# Nanobody mutations at the interface with a diphosphohydrolase domain

The target is a dATP/dGTP diphosphohydrolase N-terminal domain-containing protein.

Target sequence: MNNVDETLRQRGLRYGSYSDVSELTVELFGAISEKMEGRQEFEPYHIEALHMICNKIARAVCGDPMYADNWHDIAGYAKLVENEIEAAKV

Starting nanobody, numbered sequentially: DVQLVESGGGLVQPGGSLRLSCAYSGSSGIILTIDWYRQAPGKERELVAGIELPEPPLADSTNYADSVKGRFTISRDSAKNTVYLQMNSLKPEDTAVYYCNALVFLRAKLYYYWGQGTQVTVSS

A model of the two together, with the target as the first chain:
């Protein structure tokens, strides 16, 4: 808390929590998307869910890791993709 | 190539409200986010609020800088291809040029597009 508080204070870093989440989200999803190049096609729901999962990972890492809703949301996005895959089999 | 057009800026008294609009068009990829940034004179551009815009069944997700939480609300109207920033309880420190920004996924690459900005001035 003390070291984080000083970092936040130094730059007016109340934006830094959101800025950190945004930066990490793009870094994570950017790495994922680089591995997609030249591979199997992905549906929009794969792409969108992966990006949103990256955002929840970033929130947990940059914010409060004990805030259960971030982890709940990751599971929810994964379940939605599973449901879309199962529906496509019909 | 996404085009973004901001509107809704103006002069307002402290405590007042404004609604900014960001109309987006021309995308051949997936728009992942629309974010609002602002830049006050002599300051660096800073992230204010953002919205992730997935297709159903996924729902929109919003983010806010701490300085605007509870005062600003970001939303979209997908029928109009527009993202809104409702700004309430405005303070002089909210004075800035506000820009919208789109993050677009196209063929495994990420691209950023910027609008031209709209001036918001909060002054008594």
């Amino acid at each position: 808390m003390n070291n984080v508080d000083e970092t936040l204070r130094q730059r007016g870093l109340r934006y830094g929590s959101y800025s950190d989440v945004s930066e990490l989200t793009v870094e994570l999803f950017g790495a994922i998307s680089e591995k997609m190049e030249g591979r199997q096609e992905f549906e929009p729901y794969h792409i969108e869910a992966l990006h949103m999962i990256c955002n929840k990972i970033a929130r947990a890492v940059c914010g409060d890791p004990m805030y259960a809703d971030n982890w709940h949301d990751i599971a929810g996005y994964a379940k939605l993709v599973e449901n879309e895959i199962e529906a496509a089999k019909v | 190539d996404v085009q973004l057009v901001e509107s809704g800026g103006g002069l307002v008294q402290p405590g007042g409200s404004l609604r900014l609009s960001c109309a987006y068009s021309g995308s051949s990829g997936i728009i992942l986010t629309i974010d609002w940034y602002r830049q006050a004179p002599g300051k660096e551009r800073e992230l204010v609020a953002g919205i992730e815009l997935p297709e159903p069944p996924l729902a929109d997700s919003t983010n806010y800088a701490d300085s605007v939480k509870g005062r600003f609300t970001i939303s979209r109207d997908s029928a109009k291809n527009t993202v809104y920033l409702q700004m309430n309880s405005l303070k002089p420190e909210d004075t800035a040029v506000y820009y919208c920004n789109a993050l677009v996924f196209l063929r495994a690459k990420l691209y950023y597009y910027w609008g031209q900005g709209t001036q918001v001035t909060v002054s008594s």

All structures and outcomes here are computed, and none has been confirmed by experiment.

## CDR2 and nearby contacts

As for E52K with F105A, the binder ends up with far weaker predicted binding and no reliable pose. Binder Glu52 hydrogen-bonds to target Asn55, while binder Phe105 rests against target Phe29, Ser33, Met36 and Ile47. Reversing the charge or stripping the ring from that largely hydrophobic patch could each be responsible.

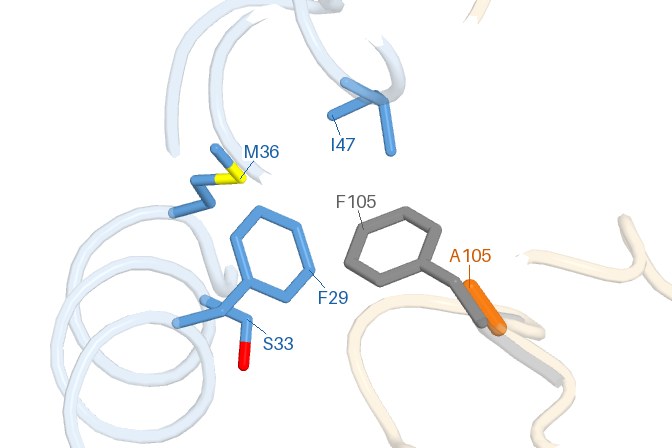
F105A on the earlier pose beside target Phe29, Ser33, Met36 and Ile47, with the old side chain gray, the new orange and target residues blue. Here and below, any dashes link polar atoms that lie close in one sampled model; the description keeps to bonds found in a majority of the models.

Introducing E52D and E55R leaves predicted binding about the same. The shorter Asp52 trades the hydrogen bond to target Asn55 for contact with Met52. Arg55 replaces a like-charge encounter with target Glu48 with a salt bridge, and also reaches Pro44. Gain and loss may cancel, and the starting design remains the running best.

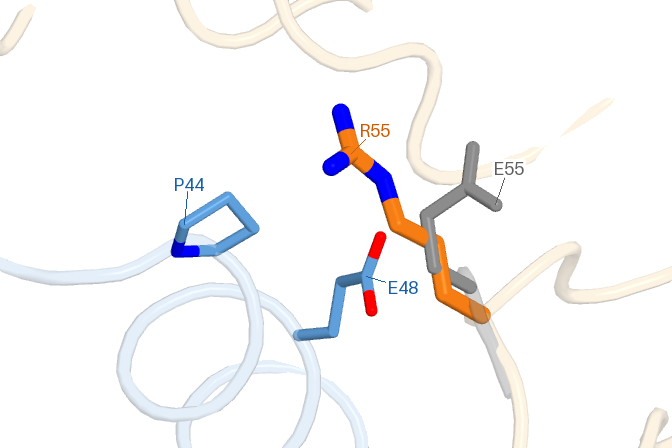
E55R beside target Pro44 and Glu48.

The binder with P56T and P57A is predicted to outbind the running best and replaces it. Neither proline engages the target much, whereas Thr56 lies against target Tyr77. Ala57 makes no lasting contact, but binder Leu58 gains target Gly76. Removing two rigid prolines may let the loop settle better, despite lost hydrogen bonds to target Asn55 and Glu48.

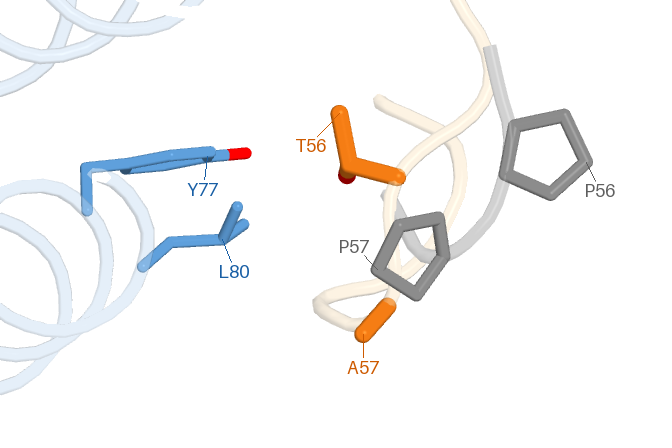
P56T and P57A near target Tyr77 and Leu80, with the old binder laid onto the new pose.

As for A59H, predicted binding ends up about where it was, and the mutation is set aside. Ala59 only grazes target Tyr77, while histidine hydrogen-bonds to target Asp73 and, through its backbone, Lys56. Binder Ala108 meanwhile loses its backbone hydrogen bond to target Ser33, perhaps offsetting the gain.

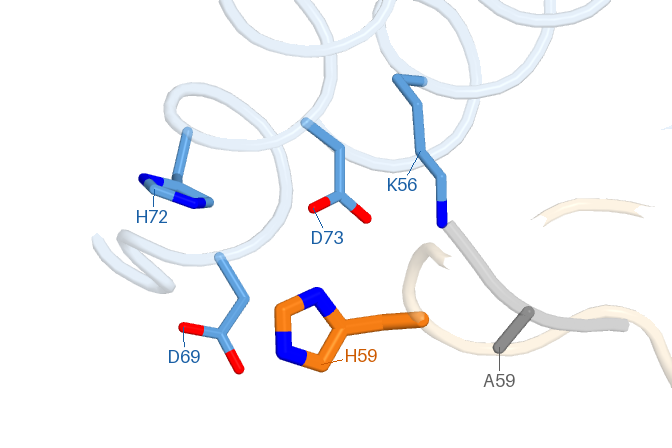
A59H near target Lys56, Asp69, His72 and Asp73, with the old binder laid onto the new pose.

## Packing across the three loops

Introducing F105T and A108S sharply lowers predicted binding, leaving no dependable pose. Binder Ala108 sits against target Met36 and Glu37, beside the patch that Phe105 covers. Threonine, like alanine earlier, is probably too small to replace the ring, though neither is tested alone.

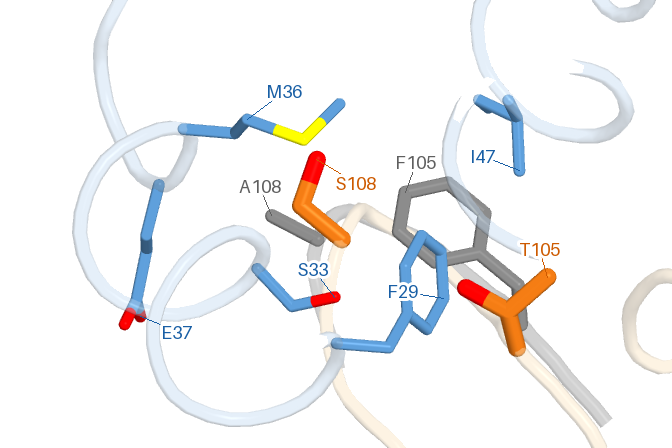
F105T and A108S beside target Phe29, Ser33, Met36, Glu37 and Ile47.

The binder with G50K and L58P is predicted to underperform the running best by far, with no convincing placement. Binder Gly50 makes a backbone hydrogen bond to target Tyr18, and binder Leu58 covers target Gly76 and Tyr77. Lysine could crowd the first site, and proline could distort the second.

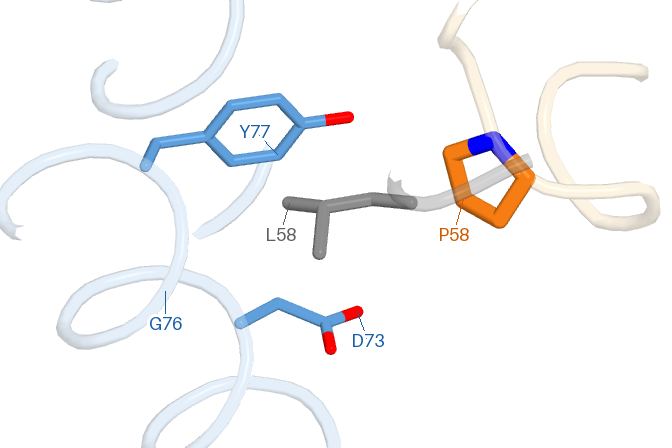
L58P on the earlier pose beside target Asp73, Gly76 and Tyr77.

As for A108S alone, the binder ends up binding worse in the prediction. Serine still touches target Met36 and Glu37 but loses the backbone hydrogen bond to Ser33. Distant contacts rearrange too, with binder Ala49 releasing target Tyr18. The setback is smaller than with F105T included, suggesting that losing Phe105 adds its own cost.

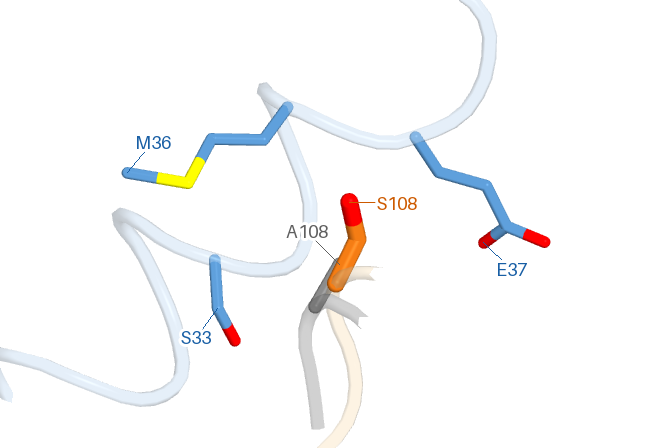
A108S beside target Ser33, Met36 and Glu37.

Introducing L32R and Y112R greatly lowers predicted binding, and no trustworthy pose emerges. Binder Leu32 nestles against target Phe29 and His51, and binder Tyr112 against target Val4 and Thr7. A long, charged arginine plausibly suits neither site, but the effects cannot be separated.

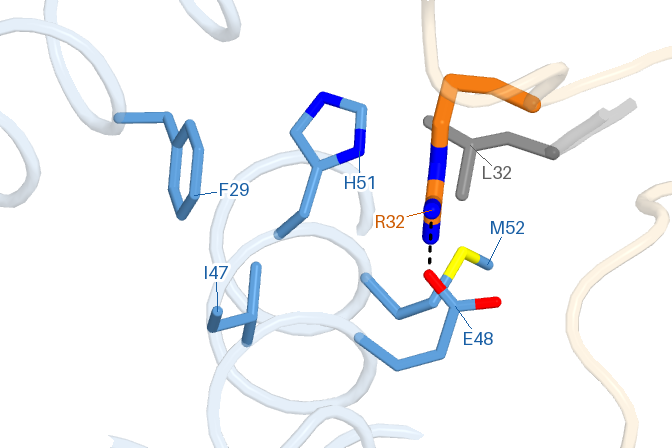
L32R among target Phe29, Ile47, Glu48, His51 and Met52.

The binder with G50T and L103M is predicted to fall far below the running best, again without a reliable pose. Binder Leu103 only brushes target Val26 and His51, and methionine is a mild substitution. Suspicion therefore falls on the branched threonine beside target Tyr18, although this pair cannot prove it.

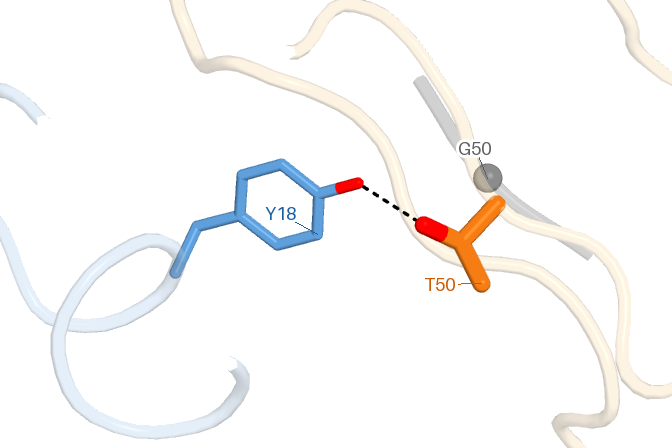
G50T beside target Tyr18.

## Around target His51 and Ile47

As for T33N with L103E, the binder ends up with weaker predicted binding. Asn33 loses threonine's faint contact with target His51, while Glu103 gains a hydrogen bond to it. That bond may not repay the cost of placing a charge near target Val26, and binder Thr56 also leaves target Tyr77.

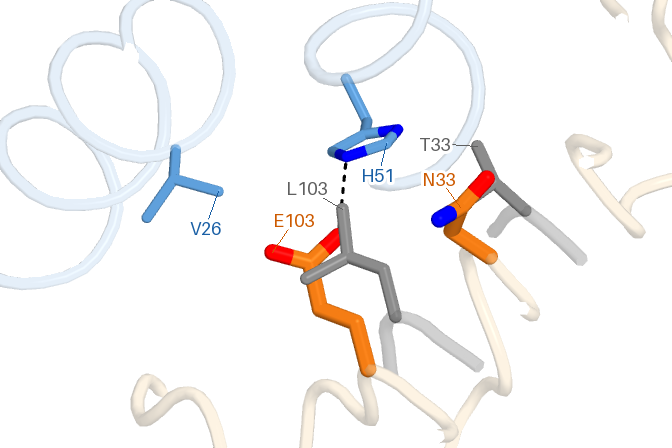
L103E and T33N near target Val26 and His51.

Introducing T33A alone lowers predicted binding. Only the light touch on target His51 disappears, which hardly explains the result. Threonine may help support the binder's own loop.

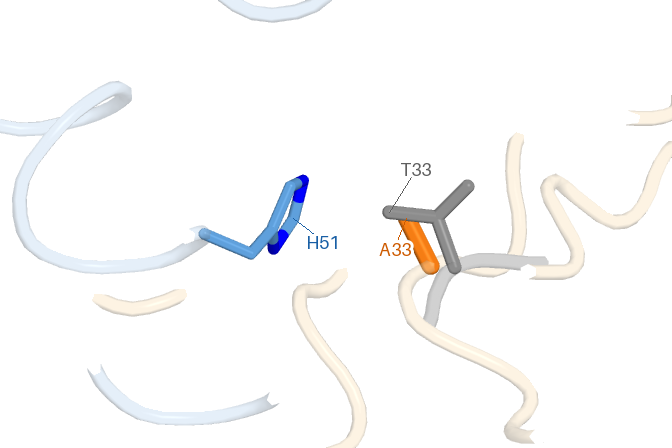
T33A near target His51.

The binder with I30H and Y112Q is expected to underperform the running best. Ile30 fits against target Pro44 and Ile47, whereas histidine merely skims Pro44 and Glu48. Gln112 gives up tyrosine's contacts with target Val4 and Thr7. Both mutations shed nonpolar packing, so either could contribute.

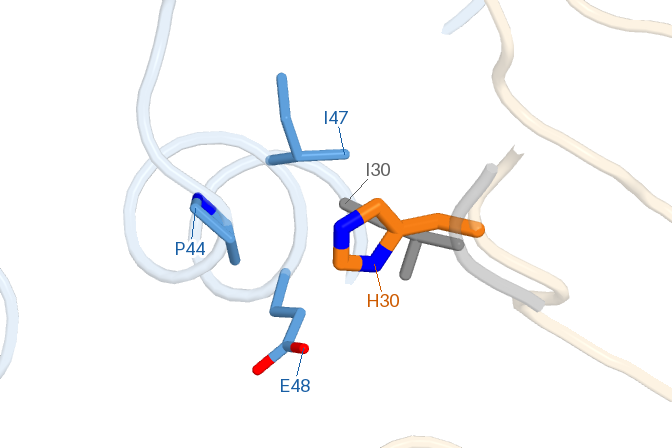
I30H near target Pro44, Ile47 and Glu48.

## Facing target Tyr18

As for G50N, the binder ends up binding worse in the model. Asparagine loses glycine's backbone hydrogen bond to target Tyr18, and binder Asp35 and Ala49 lose their bonds to that tyrosine too. A side chain here appears to disturb the surrounding network.

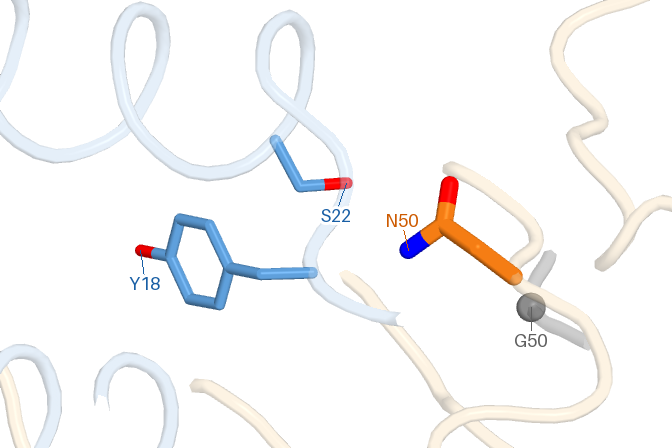
G50N near target Tyr18 and Ser22.

Introducing G50S lowers predicted binding by a wide margin. Serine keeps the backbone bond and even packs against target Tyr18, yet the bonds from binder Asp35 and Ala49 vanish again. The contacts do not explain why serine fares worse than the larger asparagine.

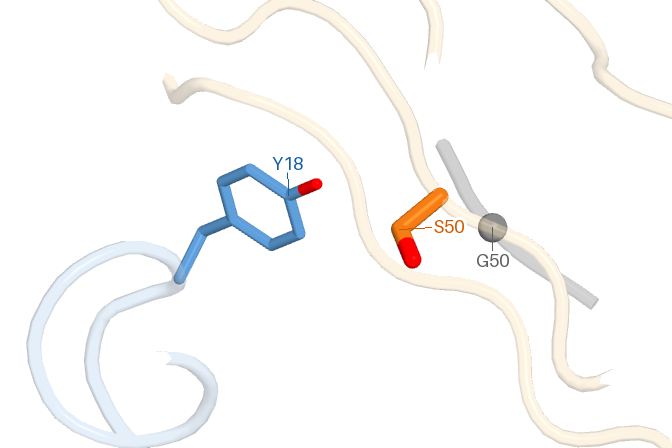
G50S beside target Tyr18.

The binder with G50A and P54M is predicted to trail the running best. Met54 extends proline's contact with target Glu48 to Ala49 and Leu80. Ala50 keeps its backbone bond to target Tyr18, but the same neighbouring bonds break. Even a methyl group may be too much here, though Met54's share is unknown.

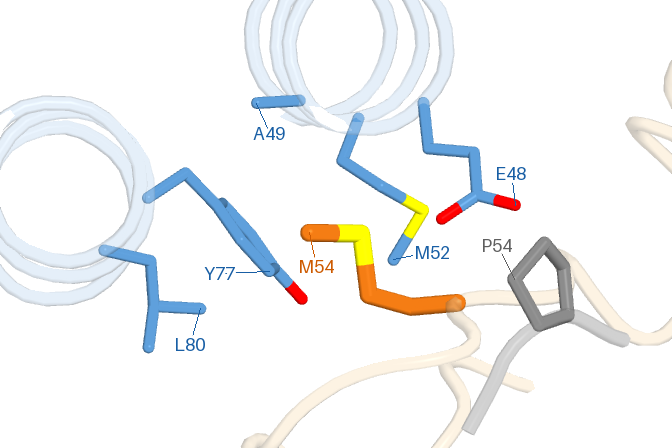
P54M beside target Glu48, Ala49, Met52, Tyr77 and Leu80.

## The CDR2 and CDR3 flanks

As for T56I with A59H, the binder ends up with stronger predicted binding and becomes the running best. Isoleucine keeps threonine's contact with target Tyr77 and adds Glu48 and Ala49, while His59 again hydrogen-bonds to target Asp73. Since A59H alone changes little, the gain probably comes from isoleucine's larger nonpolar surface or from the pairing.

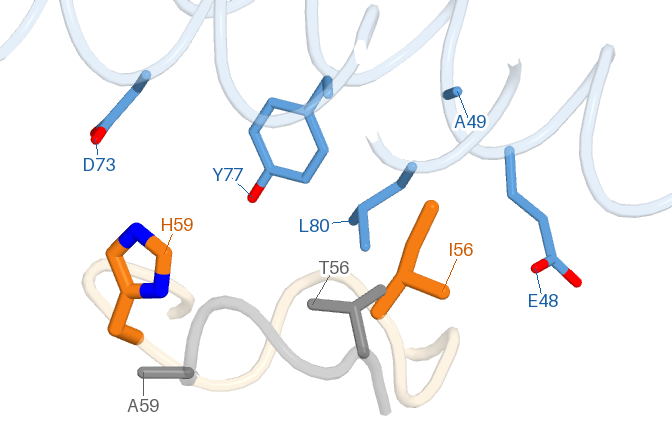
T56I and A59H beside target Glu48, Ala49, Asp73, Tyr77 and Leu80.

Introducing Y112I raises predicted binding and is carried forward. In the design it replaces, Tyr112 only grazes target Val26, whereas isoleucine settles against target Gln10 and Arg11. A compact hydrophobic side chain may fit the carbon-rich stems of these polar residues better than a ring does.

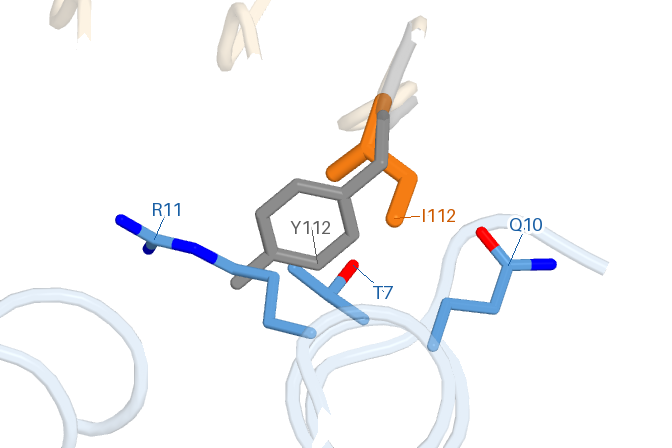
Y112I near target Thr7, Gln10 and Arg11, with the old binder laid onto the new pose.

## What this target wants

The overall best carries P56I, P57A, A59H and Y112I. It is predicted to bind far better than the start, with a confidently modelled interface.

Final sequence: DVQLVESGGGLVQPGGSLRLSCAYSGSSGIILTIDWYRQAPGKERELVAGIELPEIALHDSTNYADSVKGRFTISRDSAKNTVYLQMNSLKPEDTAVYYCNALVFLRAKLYIYWGQGTQVTVSS

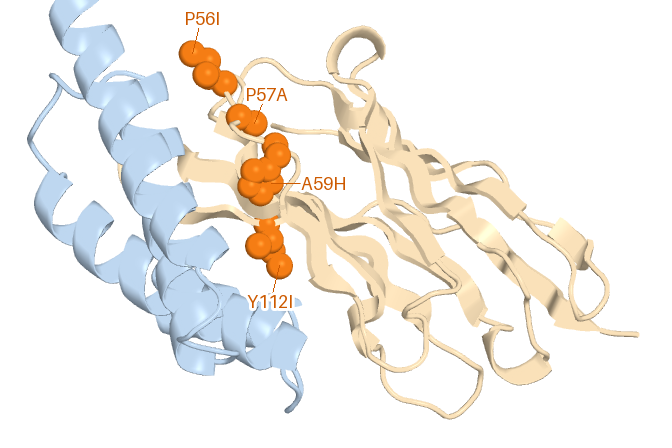
The final complex, with the target pale blue, the binder pale orange and side chains that differ from the start as orange spheres.

The predictions favor hydrophobic coverage of the target's helices. Binder Phe105, Leu32, Leu110 and Ile30 cover the surface around target Phe29, Met36 and Ile47, with a small Ala108 at its edge. Binder Ile56 and Leu58 cover the region of target Tyr77 and Leu80, with His59 bonding to target Asp73 nearby. Binder Ile112 suits target Gln10 and Arg11.

At target Tyr18, the predictions favor glycine at binder position 50, preserving the hydrogen bonds from binder Asp35, Ala49 and Gly50 itself. Binder Thr33 is also worth keeping, despite its faint contact.

They disfavor any tested side chain at position 50, serine at 108, and mutants that replace the hydrophobic residues above with small, polar or charged ones, though most of that last evidence comes from paired mutations. A new hydrogen bond or salt bridge does not by itself ensure better predicted binding, so check what the rest of the interface gives up for it.